Side-chain preferences of a nanobody against a Klebsiella cupin protein

The target was a cupin domain-containing protein from Klebsiella, a member of a family built on a small β-barrel. Its site combined strands bearing aromatic and other uncharged side chains with proline-rich loops and both ends of the chain.

Target sequence: GARPTGGAPQVAGAMIYGEPQDAFTCGLFSSTEGSFTMTYPFTEHATVLEGEVELTVAGGEPQRFAPGDSWFVKQGTEVEWKILTPRFVKHYLANVETR

Starting nanobody (VHH) sequence: EVQLVESGGGVVQPGGSLRLSCAASGFTFSKAIMYWYRQAAGIERELIASIISDVIPYYVDSVKGRFTISRDNSENTMYLQMNSLRAEDTGLYYCAALGDDDDDGAYDRYWGQGTLVTVSS

A model of the two together, with the target as the first chain:
Amino acid sequence: GARPTGGAPQVAGAMIYGEPQDAFTCGLFSSTEGSFTMTYPFTEHATVLEGEVELTVAGGEPQRFAPGDSWFVKQGTEVEWKILTPRFVKHYLANVETR
Amino acid sequence: EVQLVESGGGVVQPGGSLRLSCAASGFTFSKAIMYWYRQAAGIERELIASIISDVIPYYVDSVKGRFTISRDNSENTMYLQMNSLRAEDTGLYYCAALGDDDDDGAYDRYWGQGTLVTVSS
Repeated sequence: GARPTGGAPQVAGAMIYGEPQDAFTCGLFSSTEGSFTMTYPFTEHATVLEGEVELTVAGGEPQRFAPGDSWFVKQGTEVEWKILTPRFVKHYLANVETR
Repeated sequence: EVQLVESGGGVVQPGGSLRLSCAASGFTFSKAIMYWYRQAAGIERELIASIISDVIPYYVDSVKGRFTISRDNSENTMYLQMNSLRAEDTGLYYCAALGDDDDDGAYDRYWGQGTLVTVSS
């Protein structure tokens, strides 16, 4: 399973463009309240559609995102996620740099 | 050298369960996207599930609700729990990864050798 840092969230996704194995994709991601850490395997632009999340890039300060807010995270970045509301939804566009 | 070694395949009756494992080495496992594919006789290999980090799974519709993908980054191991197995689940199950074996920021795709799952009465 998950590697939670607060509570164990329940997550789901829906692809809008591409398949999960493709380098370039976009879609929706949803989660319940909880925390986890991930090292980004892709560069991502995302916009919050519902709920709130706090993201902390390793070595940096926490930053809070609410509906309409966006972020950009480069491939390889370690990020702690804290989903602050019972439900969270984002739209994302992601790309994996490959050889 | 990157290695992905699948295990846990076997013969099971319809409605039964199996748990597959994929032991990984030679790349930074925690940064990788991990995948399960399967290949039935006479058709091309198809993606069935993937997982980013240990939190973000994806499933194709035919396995959703029956299969669970997970990973343990501390053990460099990915799992596939397969429940309510059906005859159409029969095939060779491959572990795959998209990851970084030399920390240059560009990823490659790696494949395992496969483990056979047979669902028959």

Residues are numbered sequentially along each chain, not by an antibody scheme. The structures were all computed, so every effect on binding is a prediction rather than a measurement.

In the starting design, the binder's CDR1 and CDR2 loops lay against target residues including Pro20, Gln21, Phe36, Thr39, Pro41 and Phe42, while its aspartate-rich CDR3 gathered around the target's terminal Arg99. Each variant carried script-chosen swaps in the binder and was ranked against the running best from which it was made.

1. With tryptophan in place of Tyr107 in CDR3, predicted affinity was lower. The tyrosine had rested against the target's Pro41, Gln75 and Val96, with main-chain hydrogen bonds to target Glu97 and Arg99. The variant could not be placed reliably, so its contacts offered no explanation, and the starting design was kept.

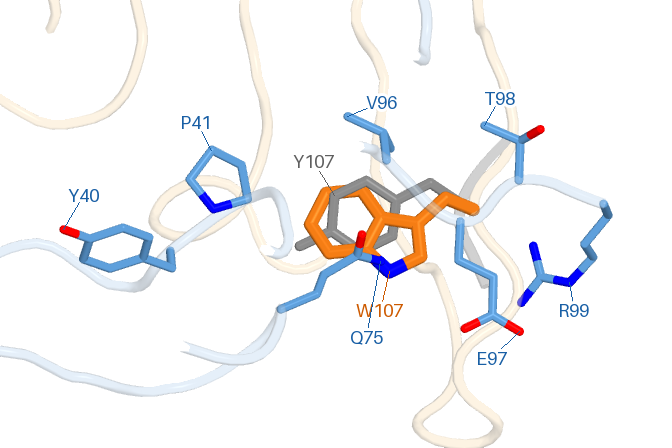
Tryptophan (orange) in place of Tyr107 (gray), overlaid on the earlier pose, with target residues including Pro41, Gln75 and Arg99 in blue. Here and below, any dashes link polar atoms that lie close in one sampled model; the text goes by what most predictions agree on, which may be fewer bonds.

2. Tryptophan in place of Lys31 in CDR1 improved the modelled interface greatly. Both side chains lay against the target's Thr39, but the broad, rigid indole probably covered this strand residue better than a flexible, charged lysine. This variant became the running best.

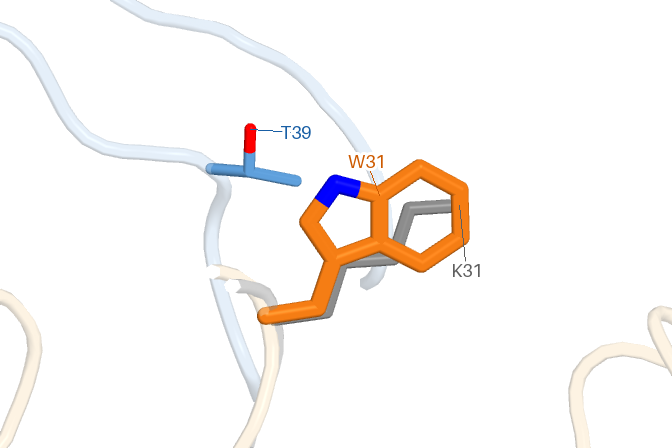
Tryptophan in place of Lys31, beside the target's Thr39.

3. Threonine in place of Ser50 in CDR2 made the modelled interface deteriorate sharply. The serine had only grazed the target's Pro20, yet the variant had no dependable binding position. There may have been no room for threonine's extra methyl group.

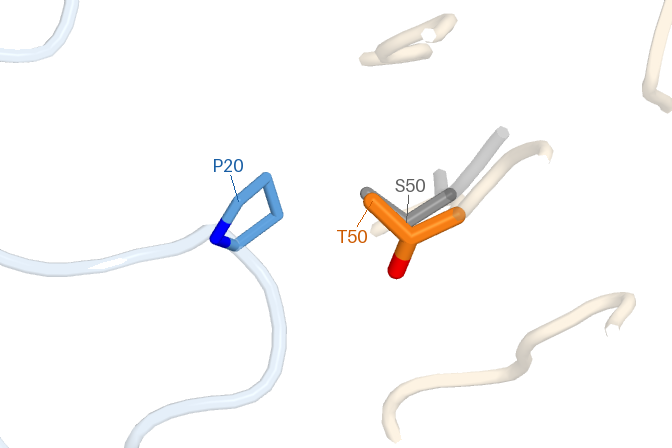
Threonine in place of Ser50, near the target's Pro20.

4. Serine in place of Ala106 in CDR3 gave much lower predicted affinity. The alanine had brushed the target's Glu97, Thr98 and Arg99, and the variant's placement was uncertain. A hydroxyl is costly to remove from water without a new partner, which may have mattered here.

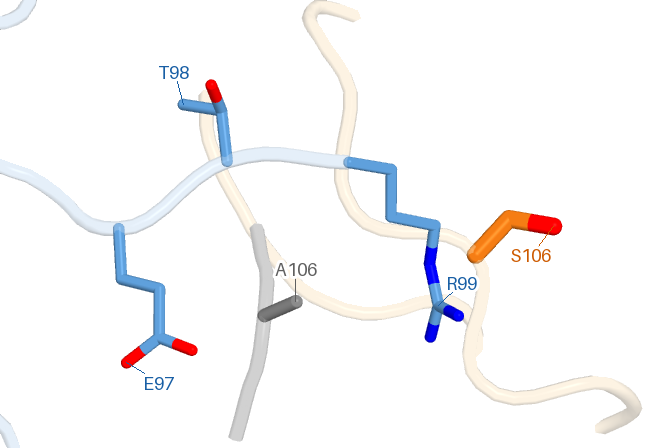
Serine in place of Ala106, overlaid on the earlier pose beside target Glu97, Thr98 and Arg99.

5. With glycine in place of Val55 in CDR2, the modelled interface deteriorated severely. Valine had made a hydrophobic contact with the target's Phe36, and no convincing complex formed without it. Glycine removes the side chain and loosens the backbone, and either effect could have been responsible.

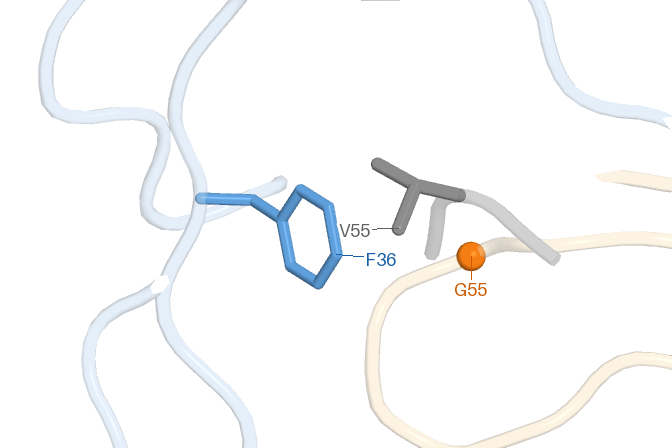
Glycine in place of Val55, overlaid on the earlier pose beside target Phe36.

6. Arginine in place of Tyr35 in CDR1, together with threonine in place of Ala106 in CDR3, left predicted affinity far lower. The tyrosine had leaned on the target's Gln21, and the alanine had skimmed the target's tail. No trustworthy arrangement emerged, and the effect of the new charge could not be separated from that of the added bulk at 106.

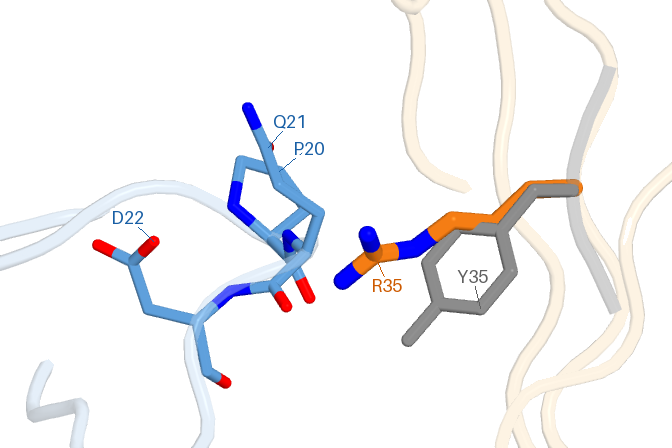
Arginine in place of Tyr35, overlaid on the earlier pose near target Pro20, Gln21 and Asp22.

7. Leucine in place of Ile52 in CDR2 and serine in place of Asp101 in CDR3 caused a large deterioration of the modelled interface. The isoleucine had fitted against target Pro41 and Phe42, while the aspartate just reached target Arg99. The variant's position was unresolved, and altered branching, lost charge or both may have contributed.

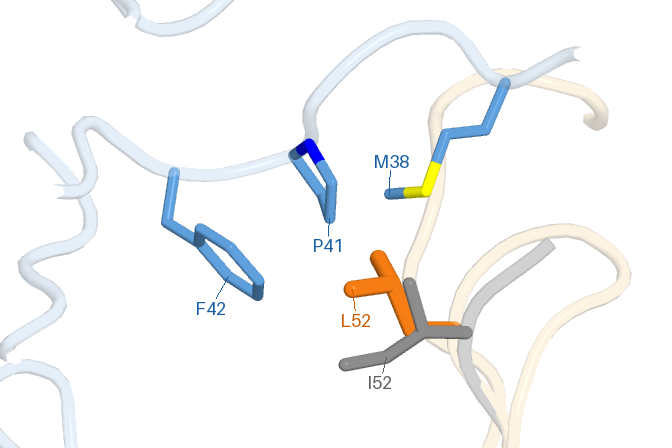
Leucine in place of Ile52, overlaid on the earlier pose near target Met38, Pro41 and Phe42.

8. Glutamate in place of Asp104 in CDR3 left predicted affinity essentially unchanged. The aspartate had formed a salt bridge with the target's Arg99, whereas the longer glutamate made no lasting contact, suggesting that this bridge was dispensable. The swap was not carried forward.

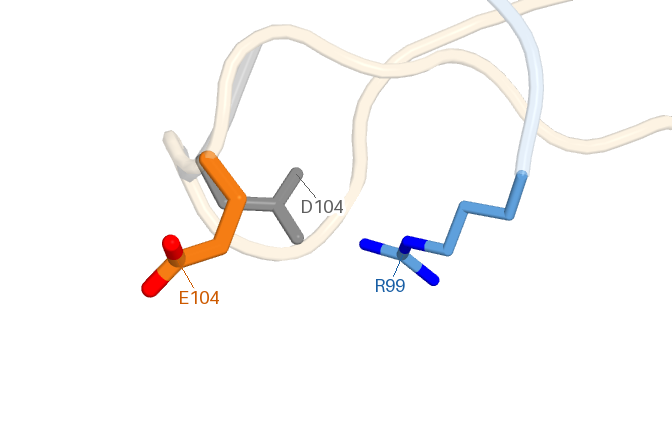
Glutamate in place of Asp104, with the target's Arg99.

9. For glutamate in place of Asp101 in CDR3, predicted affinity was far lower. The aspartate had made only glancing contact with target Arg99, too little to explain why the variant lacked a reliable placement. Since the charge was preserved, side-chain length may have mattered to the loop's shape.

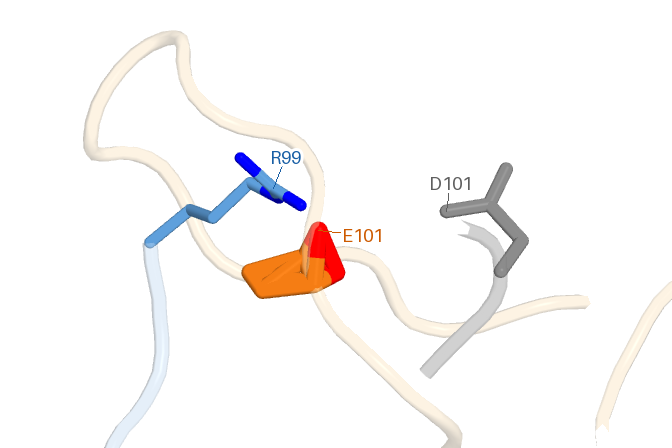
Glutamate in place of Asp101, overlaid on the earlier pose near target Arg99.

10. Glutamate in place of Val55 in CDR2 was combined with asparagine in place of Asp102 in CDR3, and the modelled interface deteriorated greatly. One swap put a charge where valine had met target Phe36, and the other neutralised a salt-bridge partner of target Arg99. Either could have accounted for the poorly defined complex.

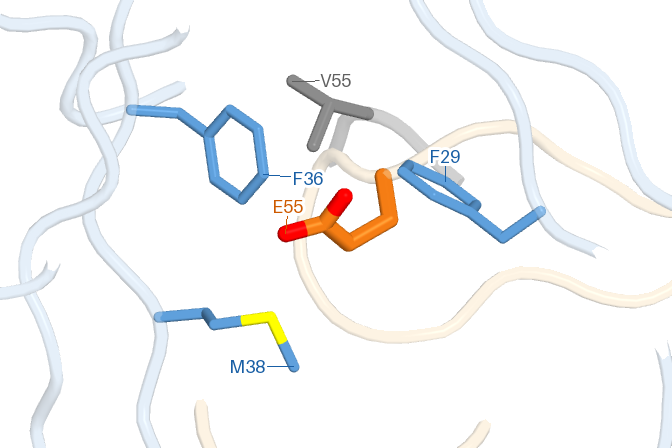
Glutamate in place of Val55, overlaid on the earlier pose near target Phe29, Phe36 and Met38.

11. Glycine in place of Asp108 in CDR3 resulted in much lower predicted affinity. The aspartate had lain along the target's Arg99 and formed a salt bridge with it. The variant found no settled position, perhaps because it lost that pairing or because the loop became too flexible.

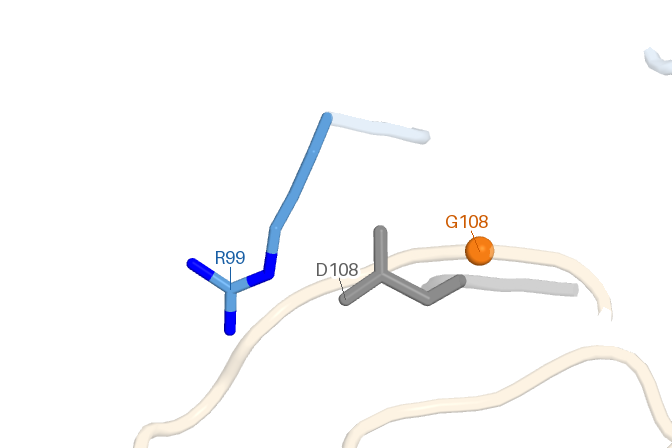
Glycine in place of Asp108, overlaid on the earlier pose beside target Arg99.

12. With tryptophan in place of Tyr58 in CDR2 and proline in place of Asp100 in CDR3, the modelled interface improved greatly. Tryptophan kept the contact with target Pro20, while proline gave up a faint one with target Arg99. The binder's Tyr107 gained contact with target Thr98 but lost its main-chain hydrogen bond to target Glu97. Binder Gly105 lost its hydrogen bond to target Gln75, and binder Asp108 no longer lay along target Arg99. A wider ring or a stiffer CDR3 could explain the gain, though neither swap was tested alone. Both joined Trp31 in the running best.

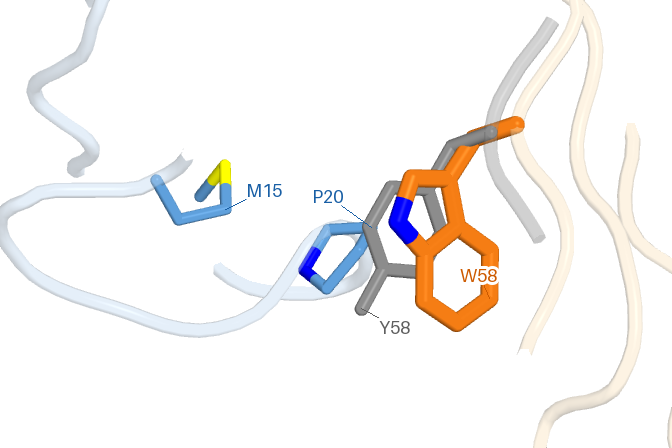
Tryptophan in place of Tyr58, with the target's Met15 and Pro20.

13. Valine in place of Trp58 in CDR2 made predicted affinity far lower. Valine still reached the target's Pro20, so simply touching it was not enough. Proline rings stack well on aromatic faces, which a small aliphatic group probably could not replace.

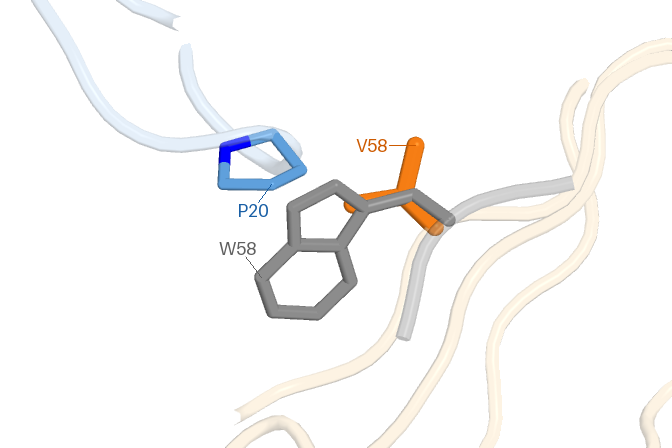
Valine in place of Trp58, beside the target's Pro20.

14. A CDR1 variant carried isoleucine in place of Ser30 and valine in place of Ile33, and its modelled interface deteriorated sharply. The serine had made no persistent contact, whereas Ile33 had sat against target Pro41. The variant's orientation was doubtful. Shortening residue 33 may have left a gap, but the swap at 30 could also have been responsible.

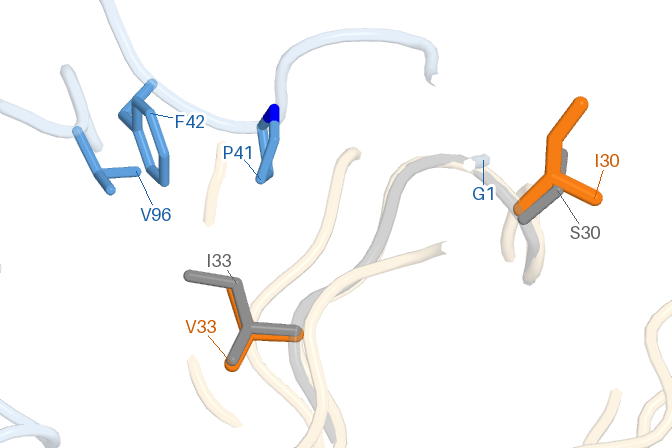
Valine in place of Ile33 and isoleucine in place of Ser30, overlaid on the earlier pose with target Gly1, Pro41, Phe42 and Val96.

15. Tyrosine in place of Ile52 in CDR2 led to much lower predicted affinity. Both residues contacted the target's Met38, Pro41 and Phe42, so the partners alone did not explain the loss. This nonpolar patch may have suited isoleucine's compact shape better than a large ring with a hydroxyl.

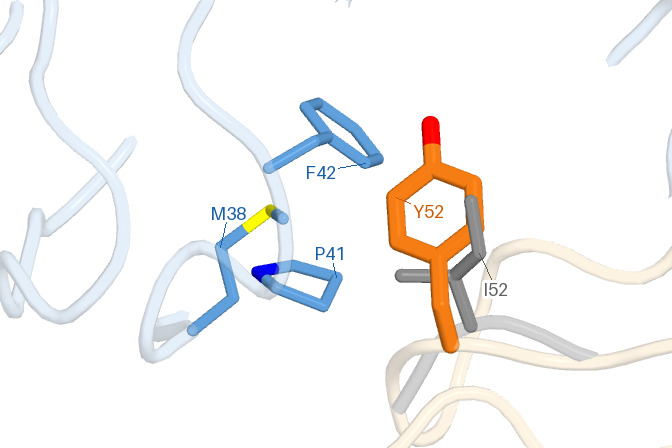
Tyrosine in place of Ile52, with the target's Met38, Pro41 and Phe42.

16. With alanine in place of Tyr107 in CDR3, the modelled interface deteriorated. Packing against target Pro41, Gln75, Val96 and Thr98 disappeared. The main-chain hydrogen bond to target Arg99 survived, and the one to target Glu97 returned, as did that between binder Gly105 and target Gln75. These bonds apparently did not make up for the missing ring.

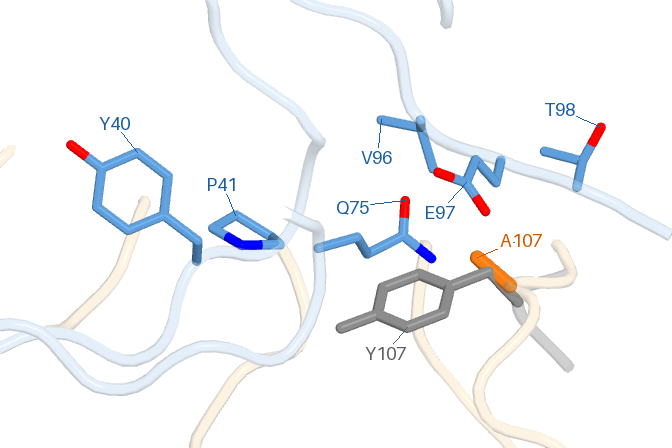
Alanine in place of Tyr107, among target residues including Pro41, Gln75, Val96 and Thr98.

17. Asparagine in place of Asp54 in CDR2 made no appreciable difference to predicted affinity. The aspartate had no stable partner in the running best, and asparagine merely brushed the target's Ala2. Charge seemed to matter little here, and the aspartate was retained.

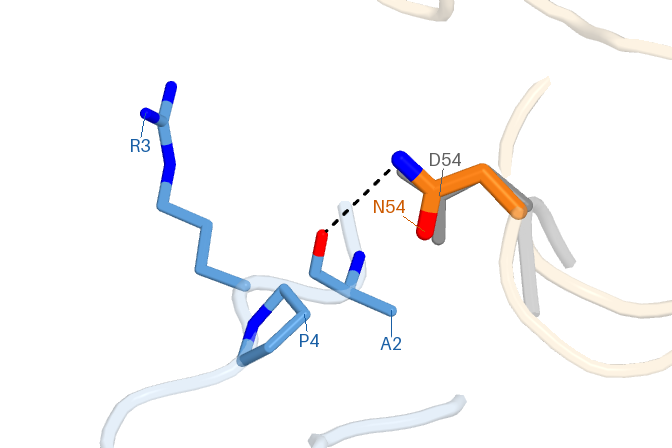
Asparagine in place of Asp54, near the target's Ala2, Arg3 and Pro4.

18. Tryptophan in place of Tyr107 in CDR3, now alongside the binder's Trp31, Trp58 and Pro100, gave higher predicted affinity. The new residue kept the packing against target Pro41 and Gln75 and the main-chain bond to target Arg99, but lost contact with target Val96 and Thr98, so the contacts did not account for the gain. The same swap had lowered predicted affinity in the first variant, suggesting that the intervening swaps changed how the larger ring fitted. This variant became the running best.

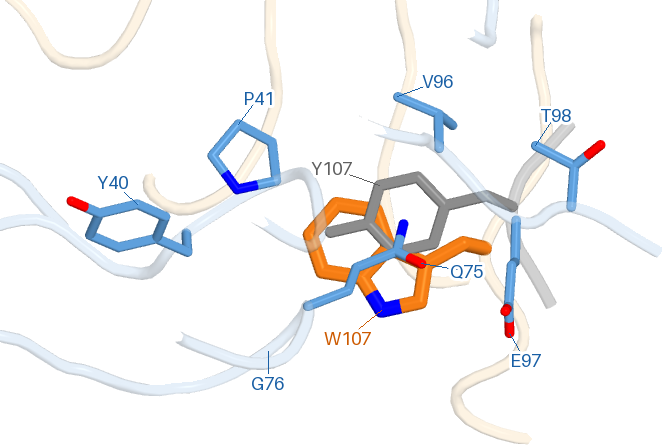
Tryptophan in place of Tyr107, among target residues including Tyr40, Pro41, Gln75 and Val96.

19. Valine in place of Tyr35 in CDR1 and alanine in place of Val55 in CDR2 made the modelled interface deteriorate severely. The swaps shrank the side chains that had met target Gln21 and Phe36, respectively, and no credible complex remained. Lost packing at either site was a plausible cause, and neither swap was kept.

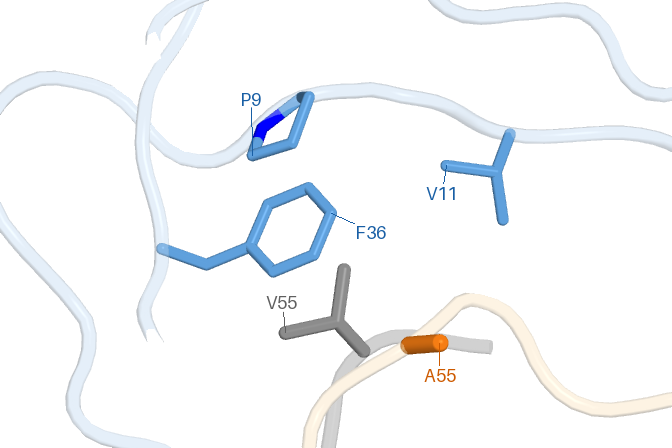
Alanine in place of Val55, overlaid on the earlier pose near target Pro9, Val11 and Phe36.

The best design overall was variant 18, which differed from the start by Trp31, Trp58, Pro100 and Trp107. Its interface was modelled with confidence, and its predicted affinity was far higher than that of the starting design.

Final sequence: EVQLVESGGGVVQPGGSLRLSCAASGFTFSWAIMYWYRQAAGIERELIASIISDVIPWYVDSVKGRFTISRDNSENTMYLQMNSLRAEDTGLYYCAALGPDDDDGAWDRYWGQGTLVTVSS

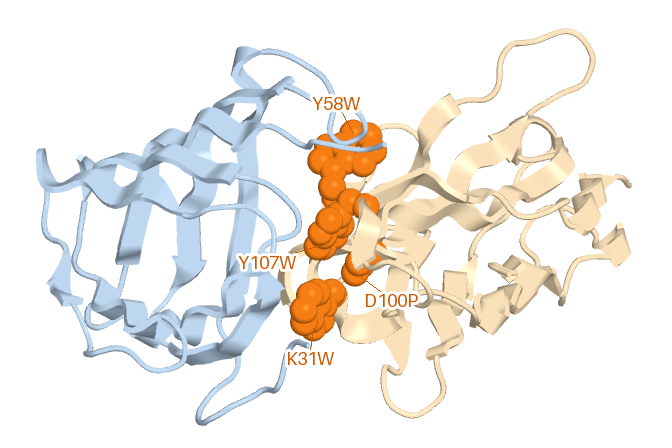
The final complex, with the target in pale blue, the binder in pale orange and the side chains that differ from the start as orange spheres.

Taken together, the predictions favored broad aromatic side chains at binder position 31 against target Thr39, at 58 against target Pro20, and at 107 against target Pro41 and Gln75. Tryptophan at 58 was introduced only together with proline at 100, and tryptophan surpassed tyrosine at 107 only in the later background. Among these rings, the favored design kept compact hydrophobic residues, with Ile33 and Ile52 on target Pro41 and Phe42 and Val55 on target Phe36, as well as Tyr35 on target Gln21. The binder's Leu47, Ser53, Ile56, Leu98 and Arg109 also made contacts but were never varied.

The target's Arg99 was finally held by the binder's Ala106 and the main chain of Trp107. None of the starting salt bridges featured in that interface, although earlier predictions favored keeping aspartate at binder positions 101 and 108, while 54 and 104 tolerated conservative swaps. The predictions argued against stripping side-chain bulk from binder positions 55, 58 or 107, placing tyrosine at 52, or making even small additions to the binder's Ser50 and Ala106, where light contact did not mean freedom to change.